The starting design is a nanobody set against a GGDEF domain-containing protein from Dictyoglomus, mainly along one helix. Structures and effects on binding are all computed here, with no experiment behind them.

Target sequence: MVLEKISKIIRENIRKSDIASRWGGEEFLILLPETNLQNATLVAEAFRRKIEEANFGIDEKITVSVGVANIENNESIDSLIQRADKNLYKAKEYGKNKVVF

Starting nanobody: QVQLQESGGGLVQPGGSLRLSCAASGSISNIDMMGWYRQAPGKQREPVAISYDDGGTKYAEPVKGRFTISRDNAQNKVYLQMNSLKPEDTAVYYCWLLEEGKYEPSWGQGTQVTVSS

Predicted complex (target, then binder):
Amino acid sequence: MVLEKISKIIRENIRKSDIASRWGGEEFLILLPETNLQNATLVAEAFRRKIEEANFGIDEKITVSVGVANIENNESIDSLIQRADKNLYKAKEYGKNKVVF
Amino acid sequence: QVQLQESGGGLVQPGGSLRLSCAASGSISNIDMMGWYRQAPGKQREPVAISYDDGGTKYAEPVKGRFTISRDNAQNKVYLQMNSLKPEDTAVYYCWLLEEGKYEPSWGQGTQVTVSS
């Protein structure tokens, strides 16, 4: 199953302190504690590449789009997620298979 | 602990070329990705180029066709050939790498590139 394989790639490539969850039907949320924007963006790019190169056992190429945001002073978790979701929307709009931050 | 050292920066006229070099030393496991970021005055660091472990590359749109990333896996070095330089390429250029199985990139201290008439 494609979603199960993506979940496995995520779990194998995050720290014990990181939190990964399925956020909706085909969407995942990954929380990277104590990680600045540049580092989070590179980790996201590593995930994007690993999924792009993975063999899902089908003829279709499977890719992901990623939105990244880092928490600002006194920002709620809901606001942080909204900023990441806005960047995810841009990634899908700008051609998919990319990281926006 | 991995240490990164950039070199090759300097002052160059518009249209000129520079080649940046980055040497990695210390306790290095398998390298997943290496690349370059840059930071212009008053701006956030932005990506420039990525070299993947399988030889693939990726470039930021402003540098496509002008910059070329390459790496020497035997010497743990990465290079950035910068051609047709423009004033907007003026920035501090940072080398970085991400080791396989690690989740925190290593960063160099940066090298200044100035493109001015």
């Amino acid at each position: 199953m494609v979603l199960e394989k993506i979940s496995k790639i995520i779990r194998e490539n995050i720290r014990k302190s990181d939190i990964a969850s399925r956020w909706g039907g085909e969407e995942f949320l990954i929380l990277l504690p104590e990680t600045n924007l540049q580092n989070a963006t590179l980790v996201a790019e590593a995930f994007r590449r690993k999924i792009e190169e993975a063999n899902f056992g089908i003829d279709e190429k499977i890719t992901v789009s990623v939105g990244v945001a880092n928490i600002e002073n006194n920002e709620s978790i809901d606001s942080l997620i909204q900023r990441a979701d806005k960047n995810l929307y841009k990634a899908k709009e700008y051609g998919k298979n990319k990281v926006v931050f | 602990q991995v240490q990164l050292q950039e070199s090759g920066g300097g002052l160059v006229q518009p249209g000129g070329s520079l080649r940046l070099s980055c040497a990695a030393s210390g306790s290095i496991s398998n390298i997943d990705m290496m690349g370059w970021y840059r930071q212009a005055p008053g701006k956030q660091r932005e990506p420039v180029a990525i070299s993947y472990d399988d030889g693939g590359t990726k470039y930021a749109e402003p540098v496509k066709g002008r910059f070329t990333i390459s790496r020497d896996n035997a010497q743990n070095k990465v290079y950035l050939q910068m051609n047709s330089l423009k004033p907007e390429d003026t920035a501090v250029y940072y080398c970085w790498l991400l080791e396989e199985g690690k989740y925190e990139p290593s960063w160099g201290q940066g090298t200044q590139v100035t493109v001015s008439s």

Numbering runs sequentially along each chain, without an antibody scheme. The binder's CDR1 and CDR2 loops face the target's Glu45, Ala46, Arg48, Arg49 and Lys50. CDR3 reaches the target's Asn13 to Arg15, Asn39 and Leu42, while the framework rests against target Gln38, Leu42 and Phe101. Each round makes one substitution in the working design, the best nanobody so far.

## Round 1: Y52L

Problem: Tyr52 in CDR2 hydrogen-bonds to target Glu45 and Arg48 and lies against Arg49. What does Y52L do?

Solution: Predicted affinity is far lower, and the substitution is dropped. No reliable binding arrangement emerges. Leucine is hydrophobic but probably lacks the flat face and reach that suit this site.

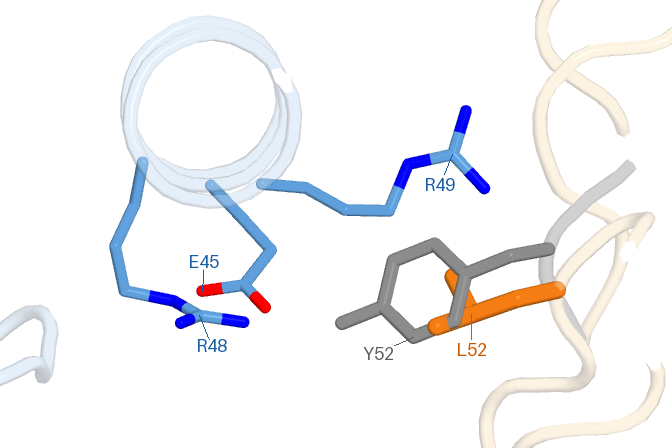
Y52L beside target Glu45, Arg48 and Arg49, with the old side chain gray, the new one orange and target residues blue. The close-ups each come from a single predicted structure, whose polar contacts are dashed; the text counts only contacts that most of the models share.

## Round 2: Y52N

Problem: How does Y52N, a small polar replacement, fare against the same target Glu45, Arg48 and Arg49?

Solution: Again predicted affinity is much lower, so Tyr52 stays. The complex cannot be modelled with confidence. Asparagine can form hydrogen bonds, but seems too small to stand in for the ring.

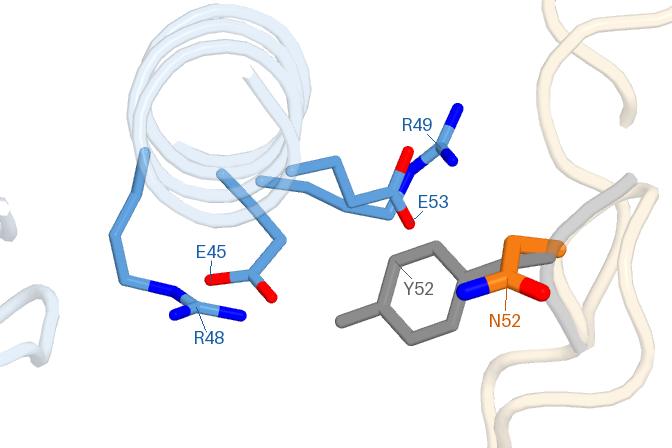
Y52N with target Glu45, Arg48, Arg49 and Glu53.

## Round 3: D32F

Problem: Asp32 in CDR1 forms a salt bridge with target Lys50. What follows from D32F?

Solution: Predicted affinity is higher, and Phe32 enters the working design. Its ring lies against target Ala46, Arg49 and Lys50. Arginine and lysine have long hydrocarbon stems, and covering them is plausibly worth more than one salt bridge.

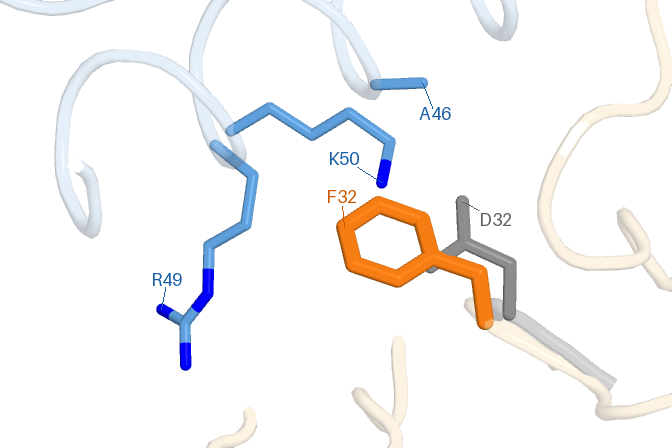
D32F with target Ala46, Arg49 and Lys50.

## Round 4: P105N

Problem: Pro105 in CDR3 rests on target Asn39 and Leu42. What is the effect of P105N?

Solution: The result is a far lower predicted affinity, and proline is retained. No dependable structure is obtained. Proline probably both stiffens the loop and gives target Leu42 a nonpolar partner, roles asparagine would fill poorly.

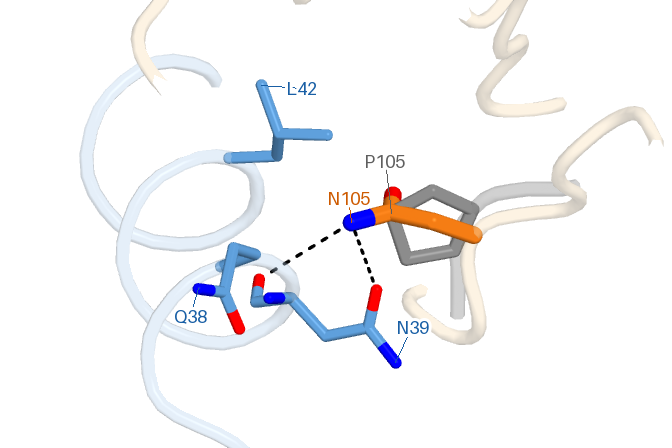
P105N with target Gln38, Asn39 and Leu42.

## Round 5: D54S

Problem: Asp54 in CDR2 pairs with target Arg49 but sits near the like charge of Glu53. How does the neutral D54S compare?

Solution: It gives lower predicted affinity and is set aside. Ser54 hydrogen-bonds to both target residues, which looks favorable, so the contacts alone do not settle why it loses.

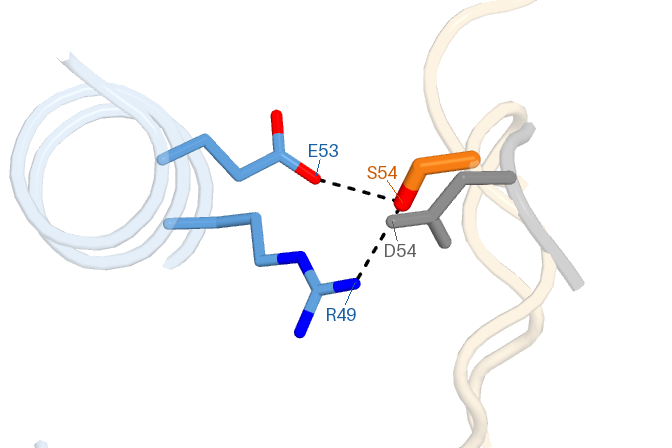
D54S with target Arg49 and Glu53.

## Round 6: Y103T

Problem: Tyr103 in CDR3 lies along target Asn13, Ile14 and Arg15. What happens with Y103T?

Solution: Predicted affinity is essentially unchanged, and tyrosine stays. Thr103 touches target Ile14 and Val43 and hydrogen-bonds to Arg15. These contacts apparently make up for the missing ring.

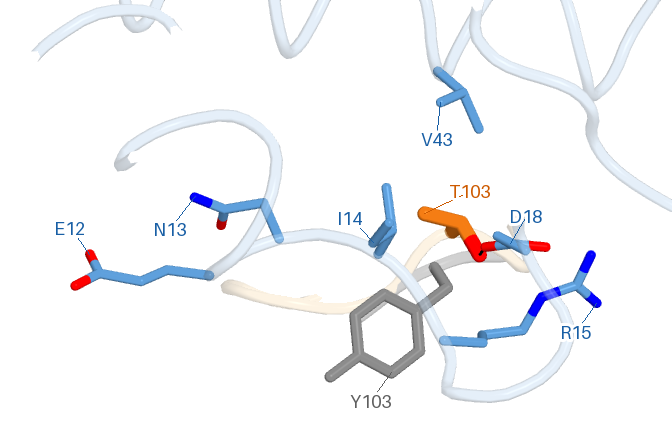
Y103T with target Asn13, Ile14, Arg15 and Val43.

## Round 7: Y103F

Problem: Y103F removes only the hydroxyl from that tyrosine beside target Asn13 to Arg15. Does it matter?

Solution: It does: predicted affinity is higher, and Phe103 is carried forward. The ring now nestles against target Asn13, Val43, Ala46 and Phe47, and the backbone hydrogen-bonds to that of Asn13. The binder's Phe32, Leu98 and Gly101 also gain contacts, though its Pro47 leaves target Phe101. Without the hydroxyl, the ring likely settles more easily into this largely nonpolar patch.

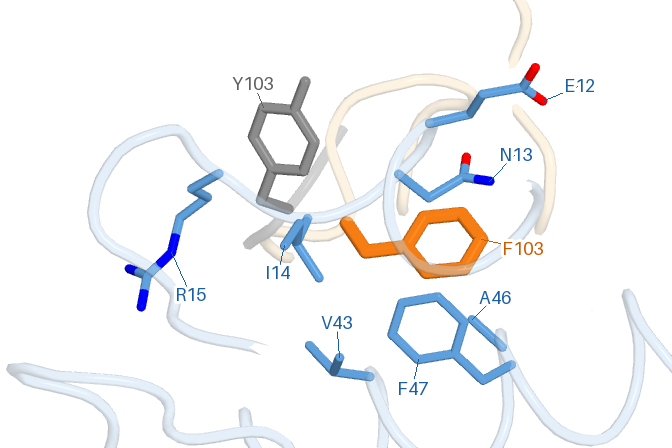
Y103F with target Asn13, Val43, Ala46 and Phe47.

## Round 8: K58R

Problem: Lys58, on the CDR2 side, forms a salt bridge with target Glu45, close to the like-charged Arg48. What comes of K58R?

Solution: Predicted affinity is lower, so lysine remains. Arg58, still near target Arg48, trades the salt bridge for a hydrogen bond to the backbone of target Asn97. The binder's Gly101 and Phe103 also lose their hydrogen bonds to target Asn13. Either loss could be responsible.

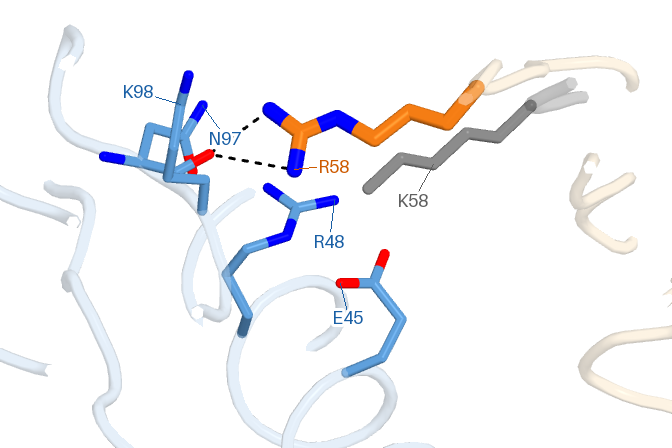
K58R with target Glu45, Arg48 and Asn97.

## Round 9: D54K

Problem: D54K reverses the charge of Asp54, between its target partner Arg49 and the repelling Glu53. What results?

Solution: Predicted affinity holds level, and the substitution is not adopted. Lys54 hardly reaches either residue, but the backbone of binder Gly55 hydrogen-bonds to target Arg49. That bond and the relieved repulsion may offset the lost salt bridge.

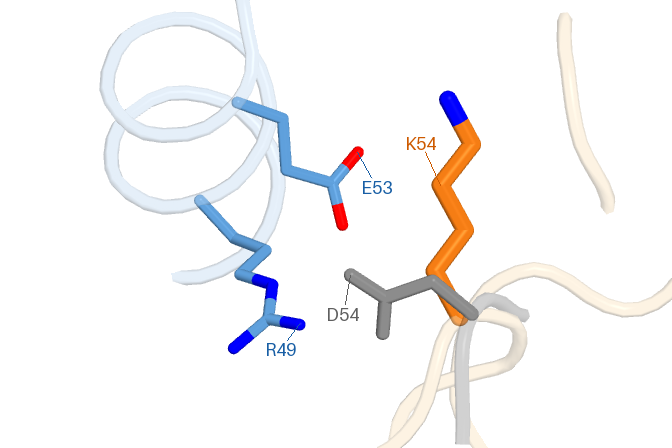
D54K with target Arg49 and Glu53.

## Round 10: I50P

Problem: Ile50 in CDR2 leans on target Glu45. How does I50P fare?

Solution: With proline, predicted affinity is lower, and Ile50 is kept. Pro50 only grazes target Glu45, and the binder's Met33 and Lys58 lose their contacts with it too. Proline may distort the strand that positions these neighbors.

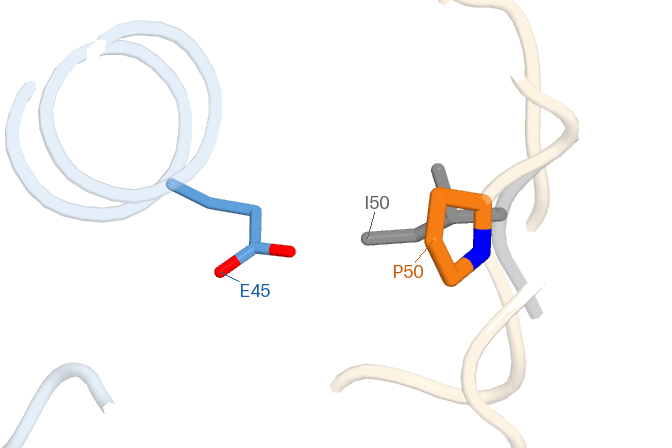
I50P with target Glu45.

## Round 11: K58L

Problem: K58L takes the charge off Lys58, which pairs with target Glu45 near Arg48. What is the outcome?

Solution: Far lower predicted affinity rules it out. The modelled placement is too uncertain to read contacts from, but leucine cannot form a salt bridge and would probably leave target Glu45 without a key partner.

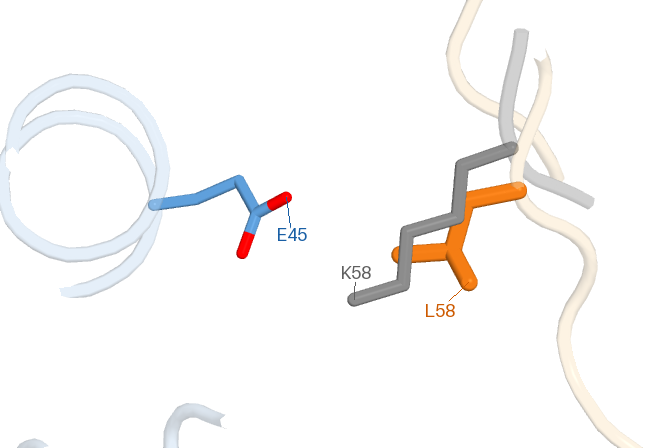
K58L with target Glu45.

## Round 12: K102P

Problem: Lys102 in CDR3 just brushes target Asn13. What does K102P bring?

Solution: Predicted affinity comes out higher, and Pro102 joins the working design. It rests against target Arg15, while the binder's framework Arg45 gains contact with target Gln38. Proline may steady the loop beside Phe103, and it removes a positive charge near the target's arginine.

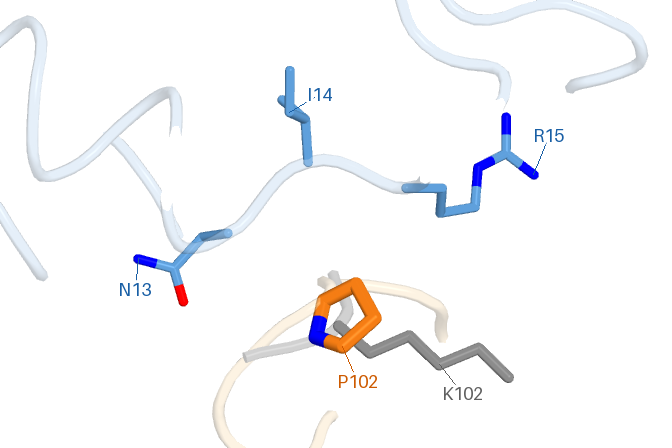
K102P with target Asn13, Ile14 and Arg15.

## Round 13: K58R

Problem: With Pro102 in place, Lys58 still pairs with target Glu45 near Arg48. How does K58R do in this setting?

Solution: Predicted affinity is about the same, and Lys58 stays. This time Arg58 keeps the salt bridge with target Glu45. Together with rounds 8 and 11, this suggests that the pairing matters more than which basic residue supplies it.

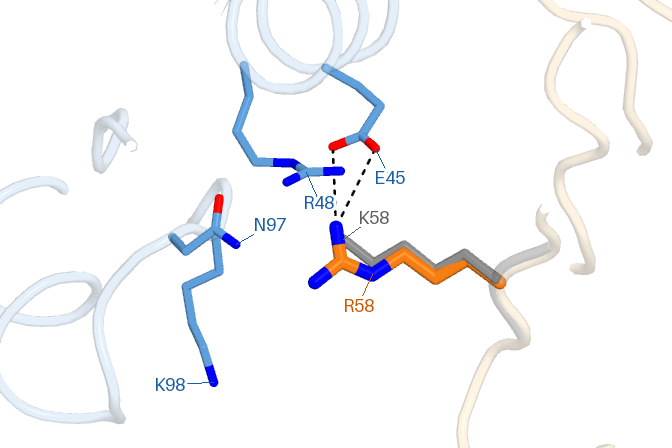
K58R with target Glu45, Arg48 and Asn97.

## Round 14: D54K

Problem: Asp54 still bridges to target Arg49 beside Glu53. What does D54K do alongside Pro102?

Solution: Once more predicted affinity hardly moves, leaving Asp54 in place. Lys54 makes little contact, and the backbone of binder Gly55 again bonds to target Arg49. The salt bridge appears replaceable, which leaves serine's poorer showing unexplained.

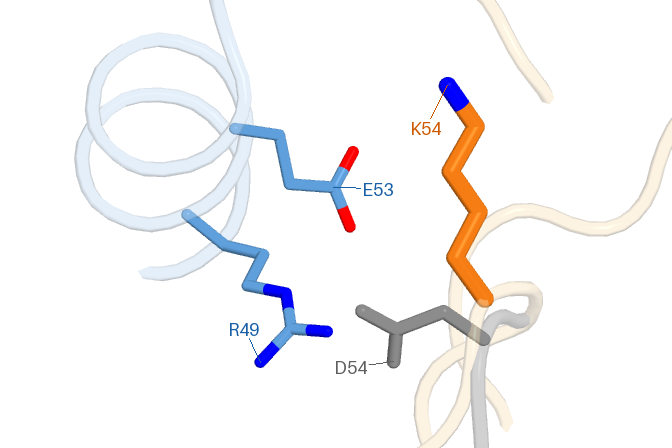
D54K with target Arg49 and Glu53.

## Round 15: I50L

Problem: I50L exchanges Ile50, lying against target Glu45, for its isomer. Is there a difference?

Solution: The two are comparable in predicted affinity, so isoleucine is retained. Leu50 scarcely meets target Glu45, yet the neighboring contacts survive. Proline's cost therefore probably came from disturbing its surroundings more than from losing this one contact.

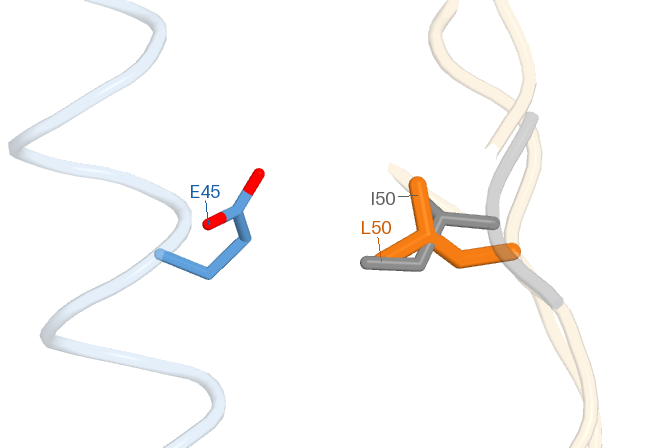
I50L with target Glu45.

## Round 16: Y52W

Problem: Tyr52 hydrogen-bonds to target Glu45 and Arg48 and covers Arg49. How does the larger ring of Y52W compare?

Solution: No real change in predicted affinity follows, and Tyr52 remains. Trp52 lies against target Glu45 and Arg49 without those hydrogen bonds, and binder Phe103 adds a contact with target Lys50. Given the leucine and asparagine results, a broad aromatic surface seems to be the main requirement.

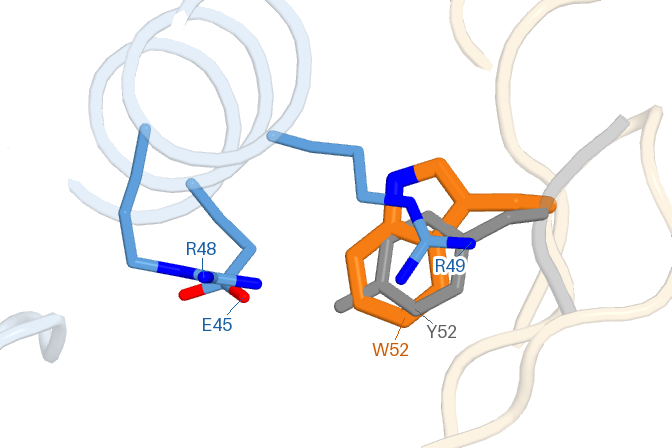
Y52W with target Glu45, Arg48 and Arg49.

## Round 17: F103D

Problem: Phe103 sits against target Asn13, Val43, Ala46 and Phe47, with a backbone hydrogen bond to Asn13. What happens with F103D?

Solution: Predicted affinity is lower, and the substitution is discarded. Asp103 makes only glancing contact with target Arg15 and Val43, and binder Leu98 leaves target Ala46. A new salt bridge from binder Glu104 to target Arg15 apparently cannot repay the loss of nonpolar packing.

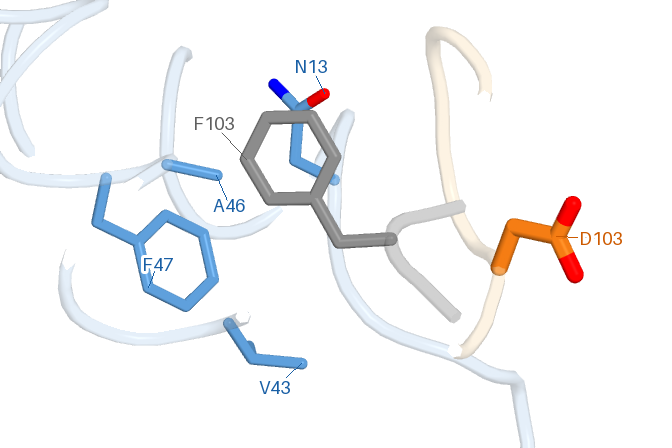
F103D with target Asn13, Val43, Ala46 and Phe47.

## Round 18: M33F

Problem: Met33 in CDR1 lies on target Glu45 and Ala46. What does M33F change?

Solution: Phenylalanine gives lower predicted affinity, so Met33 stays. Phe33 keeps both contacts and adds target Arg49, but binder Phe32 loses that same arginine. The binder's Arg45 and Pro105 also part from target Gln38 and Leu42, respectively. The rigid ring probably crowds a spot that flexible methionine fits.

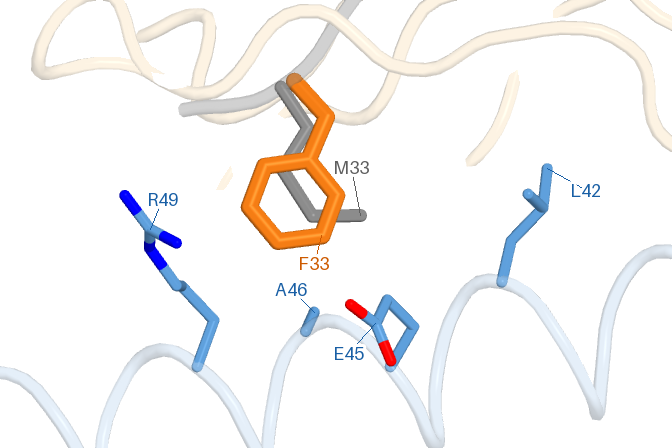
M33F with target Leu42, Glu45, Ala46 and Arg49.

## The final design

The best design is D32F+K102P+Y103F. Its predicted affinity is far higher than that of the starting nanobody, and its interface is modelled with confidence.

Final sequence: QVQLQESGGGLVQPGGSLRLSCAASGSISNIFMMGWYRQAPGKQREPVAISYDDGGTKYAEPVKGRFTISRDNAQNKVYLQMNSLKPEDTAVYYCWLLEEGPFEPSWGQGTQVTVSS

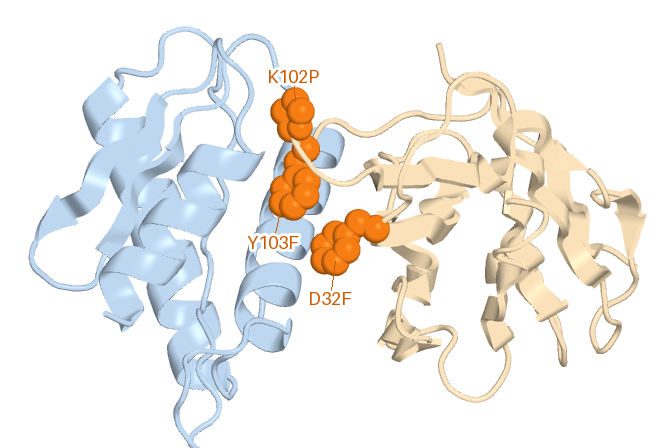
The whole final complex, with the target pale blue, the binder pale orange and the side chains that differ from the start as orange spheres.

## What this target wants

The predictions favor nonpolar rings on the target's helical face: phenylalanine at binder position 32, over target Ala46, Arg49 and Lys50, and at binder position 103, against target Val43, Ala46 and Phe47. In CDR3 they also favor proline at 102, beside target Arg15, and at 105, over target Leu42.

Around target Glu45, they favor tyrosine or tryptophan at binder position 52 and a positive charge at 58, where lysine is the more consistent choice. Binder position 50 accepts isoleucine or leucine, 54 accepts aspartate or lysine, and 33 does better with methionine than phenylalanine.

The largest predicted losses come from leucine or asparagine at binder position 52, leucine at 58 and asparagine at 105. Proline at 50, serine at 54 and aspartate at 103 are also disfavored.